Engineer: The surface this nanobody covers on a bacterial DUF4911 domain-containing protein includes the N-terminal strand and a helix near the C-terminus.

The target is: METIKKFIRVDRREIAFLKFVLEACEGIATMRTIDGPSGTILFSISPGCEHEADRVLRDLEREIMMESVVPGKEYIRRSHEY

The starting nanobody is: EVQLVESGGRLVRTGGSLRLSCAASGLTGRPISMSWFRQAPGKEREVVADIYAGDGDTWHADFVKGRFTISRDNAKNTVYLQMNSLKPEDTAVYYCARWDIRGGLYREHWGQGTQVTVSS

The two are predicted to dock like this:
């Protein structure tokens, strides 16, 4: 079994906008805020939707500052909870 | 296609020892970590130990410290869990998990599990 994840950091003020965008993206990806204060977001991508998810993320990068981050060991250790 | 296959689980008496193995094949991407989880009937899956590919750093849950040791053989793409001083509460299905990164995406893979049963 495989799950597909991407970790990003954004300005906290953009979290509501990201949530709105992803709710409109039926079955492609979901998001979860891992740490609100730092703006750290987990994207869980549906298998087979990698291309569509990449397109959505690239479009978002044109409108908000996003940076890819390496998840801390704690997040990986708890991977089954996300 | 990445596949993880656990082996070595069996019935043992309290105080006994086992070594679990997890062989990985079909690997793509850069390895991040390998870990062992366990799930007893009616309980949530819990992390037992992990090892990071880069620095080899290991971590063990408090409930297994001093008894279980995670290790790996990079040449064989295999991770191990040495289990000593086994107790009935260690009875569970043990799962191997592996995280890789490819193209900026983190991928988490799971094996089917191996049953460990510790009798009184």
């Amino acid at each position: 079994m495989e799950t597909i994840k991407k970790f990003i950091r954004v300005d906290r003020r953009e979290i509501a906008f990201l949530k709105f965008v992803l709710e409109a993206c039926e079955g492609i990806a979901t998001m979860r805020t891992i740490d609100g204060p730092s703006g750290t977001i987990l994207f869980s991508i549906s298998p087979g939707c990698e291309h569509e998810a990449d397109r959505v993320l690239r479009d978002l990068e044109r409108e908000i500052m996003m940076e890819s981050v390496v998840p801390g060991k704690e997040y990986i250790r708890r991977s089954h909870e996300y | 296609e990445v596949q993880l296959v656990e082996s070595g689980g069996r019935l043992v008496r309290t105080g006994g020892s086992l070594r679990l193995s997890c062989a990985a094949s079909g690997l793509t991407g850069r390895p991040i970590s390998m870990s062992w989880f366990r799930q007893a009937p009616g309980k949530e899956r819990e992390v037992v130990a992990d090892i990071y590919a880069g620095d080899g750093d290991t971590w063990h849950a408090d409930f297994v410290k001093g008894r279980f040791t995670i290790s790996r053989d990079n040449a064989k793409n295999t991770v191990y869990l040495q289990m000593n001083s086994l107790k009935p509460e260690d009875t569970a299905v043990y799962y191997c998990a592996r995280w890789d990164i490819r193209g900026g995406l983190y991928r988490e893979h799971w094996g089917q599990g191996t049953q460990v049963t510790v009798s009184s």

How do they meet?

Analyst: The binder's CDR3 pairs backbone to backbone with the strand, while CDR2 faces target Lys73 and Arg77 on the helix. All structures and binding changes here are computed predictions, not observations. Numbering runs sequentially along each chain, without an antibody scheme.

Engineer: Each trial modifies the incumbent, the best binder so far. What does Asp57Leu do in CDR2?

Analyst: It is predicted to be very harmful. Asp57 forms a salt bridge with target Lys73, which leucine cannot supply. That may be why the variant has no reliable placement.

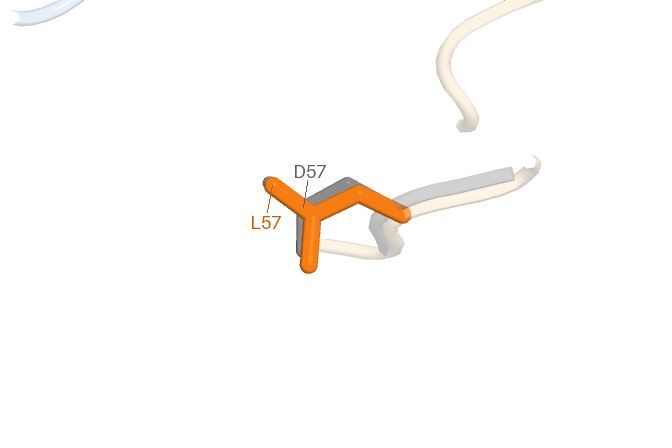
Asp57Leu, with the old binder overlaid on the new pose and no target residue in range; close-ups show old side chains gray, new ones orange and target residues blue. Each close-up shows one of several predicted models, with close polar atoms joined by dashes; the text goes by what most predictions agree on, which may be fewer bonds.

Engineer: And Tyr52Trp+Tyr106Asn?

Analyst: The pair is predicted to destabilize the complex greatly. Tyr52 rests against target Lys73, and Tyr106 against target Lys5, Phe7 and Pro71. The new contacts are uncertain, and either the bulkier tryptophan or the lost ring could be responsible.

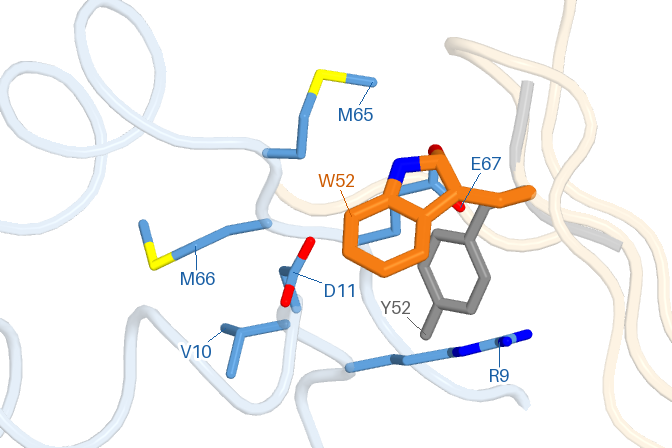
Tyr52Trp, with the old binder overlaid on the new pose, near target Arg9, Asp11 and Met66.

Engineer: What about Gly54Asp in CDR2?

Analyst: It is predicted to be helpful and is kept. Neither residue holds a steady target contact, so the contacts leave the gain unexplained.

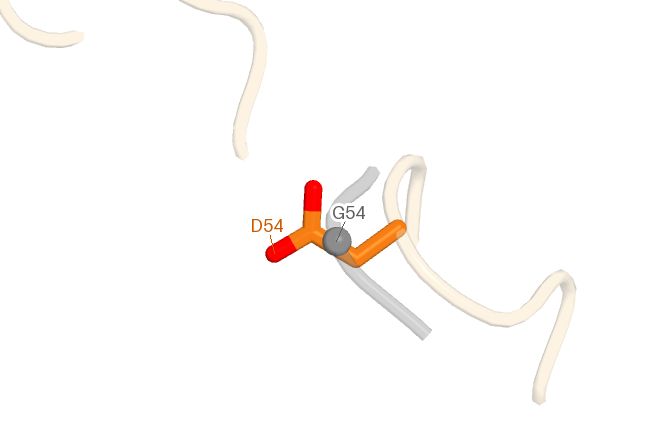
Gly54Asp, with no target residue close enough to draw.

Engineer: How does Ser33Gln+Tyr52Phe+Trp99Leu fare?

Analyst: The trio is predicted to stabilize the complex and joins the incumbent. Phe52 extends tyrosine's contact with target Lys73 to Ile76 and Arg77. In CDR1, Gln33 grazes target Ile76, Arg77 and His80, where serine grazes only Ile76. Leu99 keeps target Ile76 but gives up Lys5, Phe7 and Ser79. Closer packing on the helix may outweigh those losses, though no substitution can be credited alone.

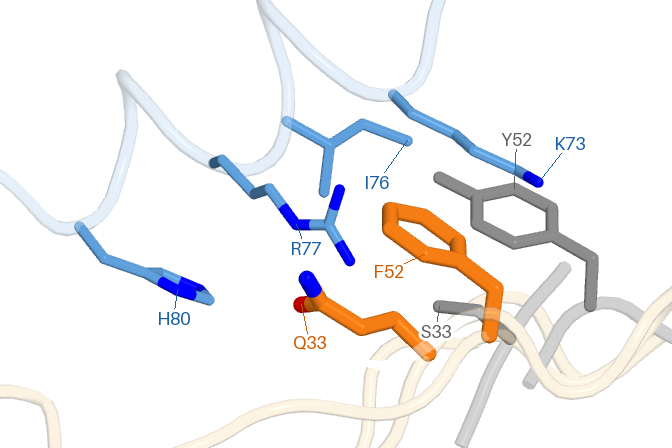
Tyr52Phe and Ser33Gln with target Lys73, Ile76, Arg77 and His80.

Engineer: What comes of Ile101Leu+Gly104Asp in CDR3?

Analyst: They are predicted to be helpful, and both carry forward. Position 101 has no steady contact either way, but Asp104 adds a salt bridge to target Lys6. Binder Arg107 also regains a bridge to target Glu50, lost in the previous trial. Charge pairing plausibly contributes.

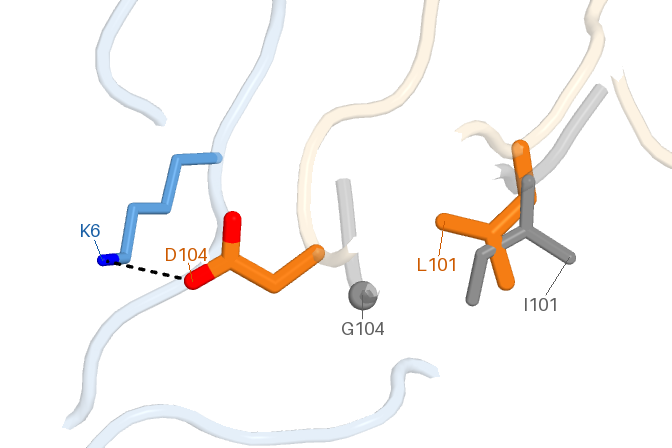
Gly104Asp and Ile101Leu with target Lys6.

Engineer: And Phe52Asp+Asp104Leu+Arg107Val?

Analyst: Severe destabilization is predicted, with no trustworthy binding arrangement. The set removes a ring from the helix along with the charges that pair with target Lys6, Glu2 and Glu50, so the blame cannot be divided.

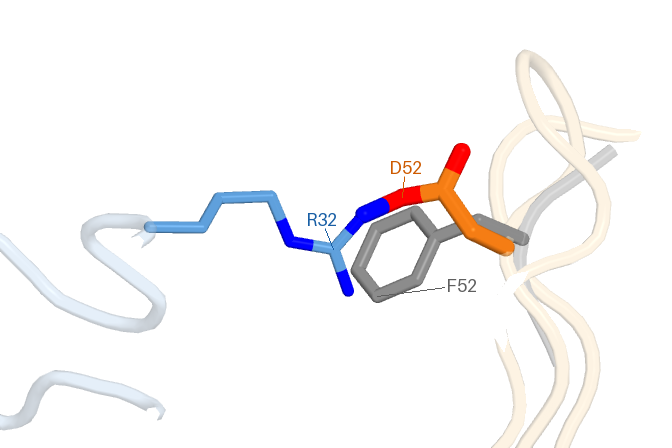
Phe52Asp, with the old binder overlaid on the new pose, near target Arg32.

Engineer: What happens with Phe52Leu+Asp57Tyr?

Analyst: This is predicted to be very harmful. In the incumbent, Asp57 bridges both target Lys73 and Arg77, and Phe52 lies against them. Losing the charge and the flat ring at 52 may undo that fit, but the variant's position is too uncertain to tell.

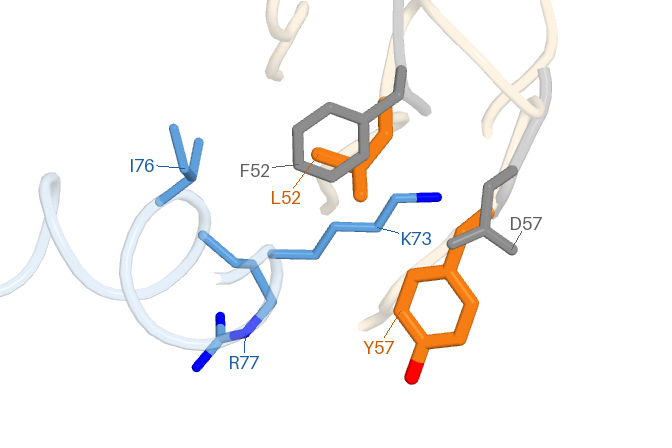
Phe52Leu and Asp57Tyr with target Lys73, Ile76 and Arg77.

Engineer: How about Trp59Asp+Arg107Asn?

Analyst: Together they are predicted to destabilize the complex. Position 59 still touches target Arg77, with a much smaller side chain. Asn107 only brushes the strand, losing arginine's bridges to target Glu2 and Glu50, presumably because it is short and neutral.

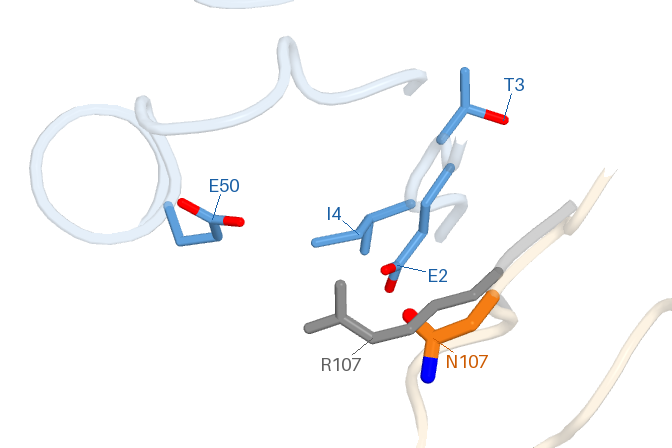
Arg107Asn with target Glu2, Thr3, Ile4 and Glu50.

Engineer: What does Phe52Asp do alone?

Analyst: It is predicted to be harmful. Aspartate gains a salt bridge to target Lys73 but loses the ring's contacts with target Ile76 and Arg77. Covering isoleucine and the hydrocarbon stems of the basic residues seems worth more here than another charge pair.

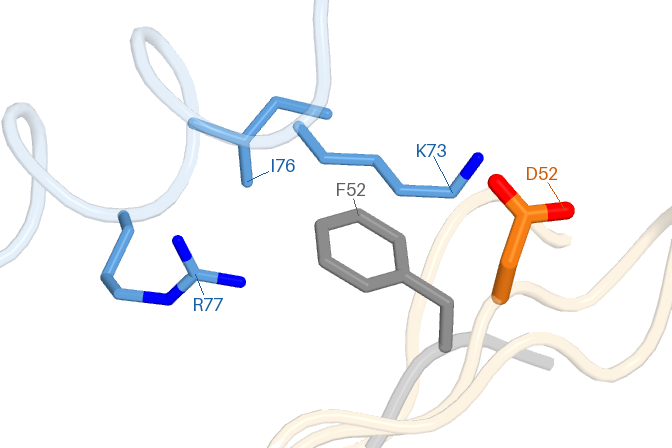
Phe52Asp with target Lys73, Ile76 and Arg77.

Engineer: And Ile32Leu+Ser35Asp in CDR1?

Analyst: Strong destabilization is predicted. Position 32 loses a faint contact with target Ile76, while Asp35 hydrogen-bonds to target His80, which serine only skims. These contacts don't explain the loss, although partly burying a charge could be costly.

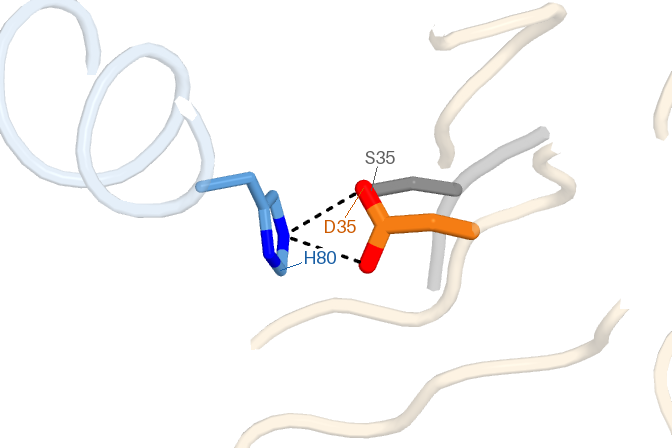
Ser35Asp with target His80.

Engineer: What follows from Gln33Val+Arg107Ser?

Analyst: The combination is predicted to be very harmful. Valine cannot make the hydrogen bond that the incumbent's Gln33 now forms with target His80. Ser107 still touches target Glu2 but loses both salt bridges and the packing against target Ile4. Either set of losses could matter.

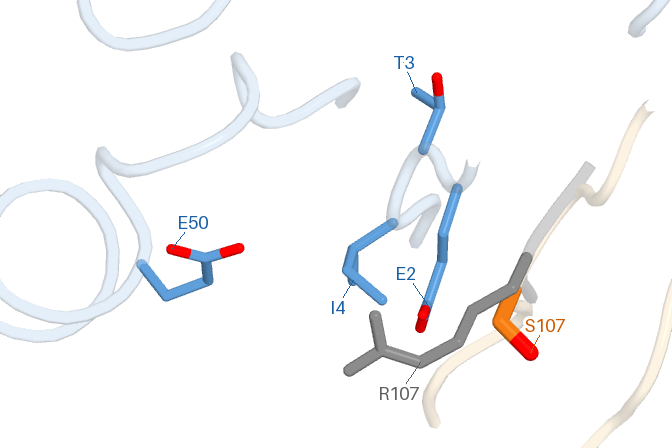
Arg107Ser with target Glu2, Thr3, Ile4 and Glu50.

Engineer: How does Tyr106His+Glu108Met turn out?

Analyst: It is predicted to destabilize the complex severely, leaving no dependable pose. Tyr106 and Glu108 make backbone hydrogen bonds to target Lys5 and Thr3, respectively, and Glu108 also pairs with that lysine's charge. A smaller ring and a neutral chain may support the strand pairing less well.

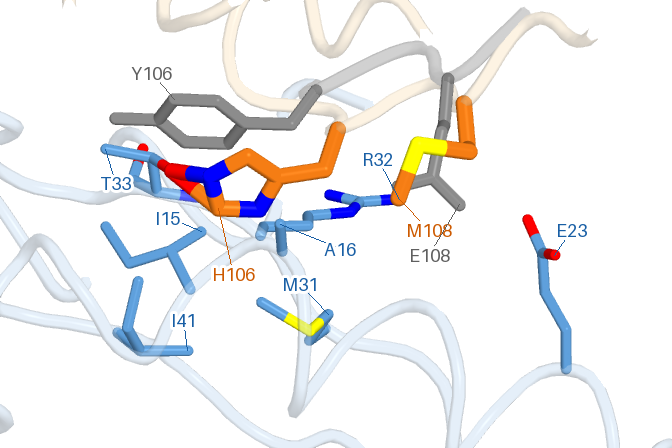
Tyr106His and Glu108Met, with the old binder overlaid on the new pose, near target Ile15, Glu23 and Arg32.

Engineer: And Asp57Glu+Asp104Asn?

Analyst: They are predicted to be harmful. Glu57 keeps the bridges to target Lys73 and Arg77, though it no longer packs against the lysine, and binder Asp54 gains a bridge there. Neutral Asn104 loses its bridge to target Lys6, a plausible cause that this trial does not isolate.

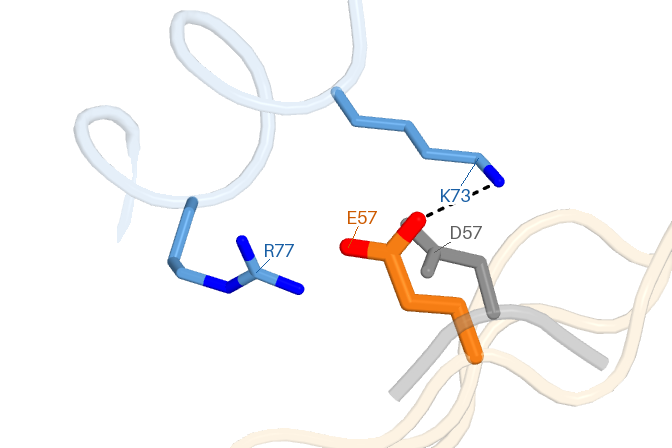
Asp57Glu with target Lys73 and Arg77.

Engineer: What about Pro31Leu+Asp100Glu, in CDR1 and CDR3?

Analyst: The pair is predicted to stabilize the complex, giving a new incumbent. Neither position contacts the target steadily, before or after. Target Lys73 trades its bridge with binder Asp57 for one with Asp54, but the contacts offer no clear explanation.

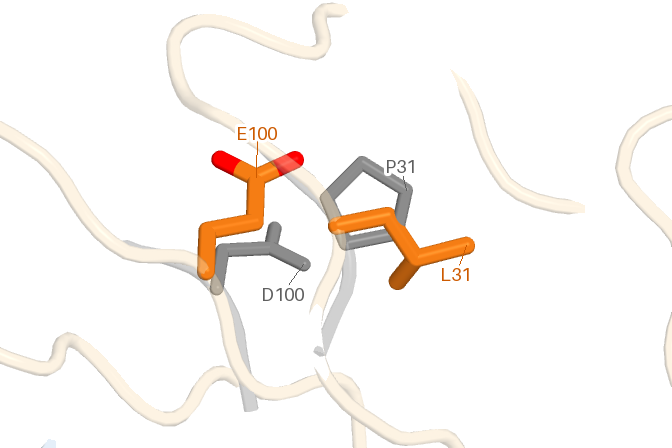
Pro31Leu and Asp100Glu, with no target residue close enough to draw.

Engineer: What does Asp54Ser+Asp57Pro+Trp59Leu do?

Analyst: The predicted effect is very harmful. Positions 54 and 57 lose their bridges to target Lys73 and Arg77, respectively, while Leu59 still lies against that arginine. Removing two acids probably suits this basic patch poorly, and proline may also strain the loop.

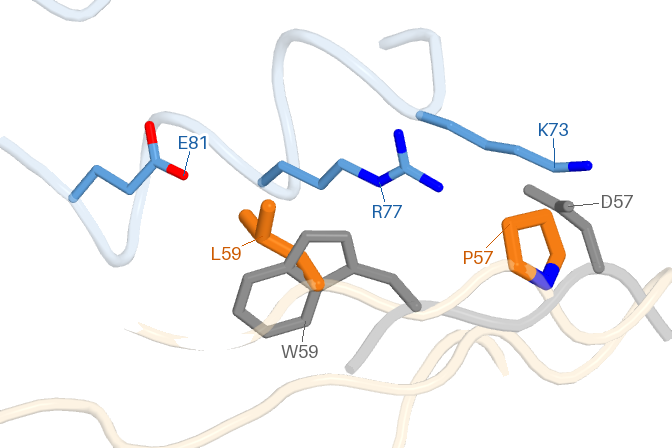
Asp57Pro and Trp59Leu with target Lys73, Arg77 and Glu81.

Engineer: And Thr58Ser+Tyr106Trp?

Analyst: These are predicted to destabilize the complex greatly. Position 58 grazes target Arg77 either way. Trp106 retains tyrosine's backbone bond and packing, and also reaches target Val70 and Ile76. The contacts don't account for the drop, so touching more residues is no guarantee of a better fit.

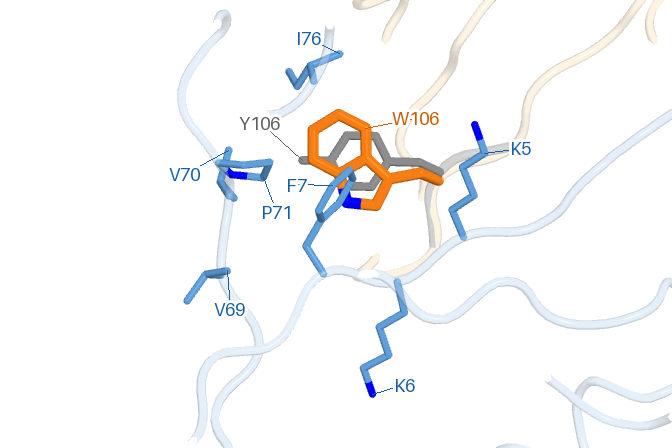
Tyr106Trp with target Lys5, Phe7, Val70, Pro71 and Ile76.

Engineer: Which design comes out best overall?

Analyst: The one carrying Pro31Leu+Ser33Gln+Tyr52Phe+Gly54Asp+Trp99Leu+Asp100Glu+Ile101Leu+Gly104Asp. Its complex is predicted to be far more stable than the starting one, with moderate confidence in the interface.

Its sequence is: EVQLVESGGRLVRTGGSLRLSCAASGLTGRLIQMSWFRQAPGKEREVVADIFADDGDTWHADFVKGRFTISRDNAKNTVYLQMNSLKPEDTAVYYCARLELRGDLYREHWGQGTQVTVSS

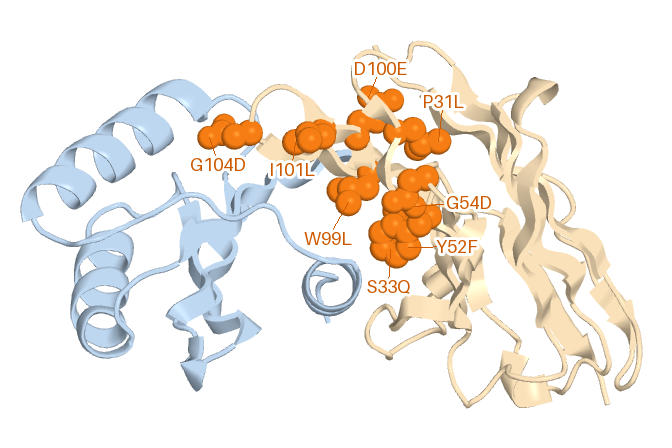
The whole final complex, with the target pale blue, the binder pale orange and side chains that differ from the start as orange spheres.

Engineer: What does this target want from a binder?

Analyst: Along the strand, the predictions favor backbone pairing from binder Tyr106, Glu108 and Trp110 to target Lys5, Thr3 and Met1, with binder Leu105 covering target Ile4. Matching charges surround it: acids at binder 104 and 108 for target Lys6 and Lys5, and a long, positive arginine at 107 for target Glu2 and Glu50.

On the helix, they favor acids at binder 50, 54, 55 and 57 around target Lys73 and Arg77. Binder Phe52 and Trp59 supply aromatic packing, and Gln33 offers target His80 a neutral hydrogen-bonding partner.

They disfavor trading the ring at binder 52 for an acid, or the acid at 57 for leucine. Variants that neutralize 104 or 107, replace Tyr106 or put an acid at 35 also fare worse in the predictions, though those substitutions appear only in combinations.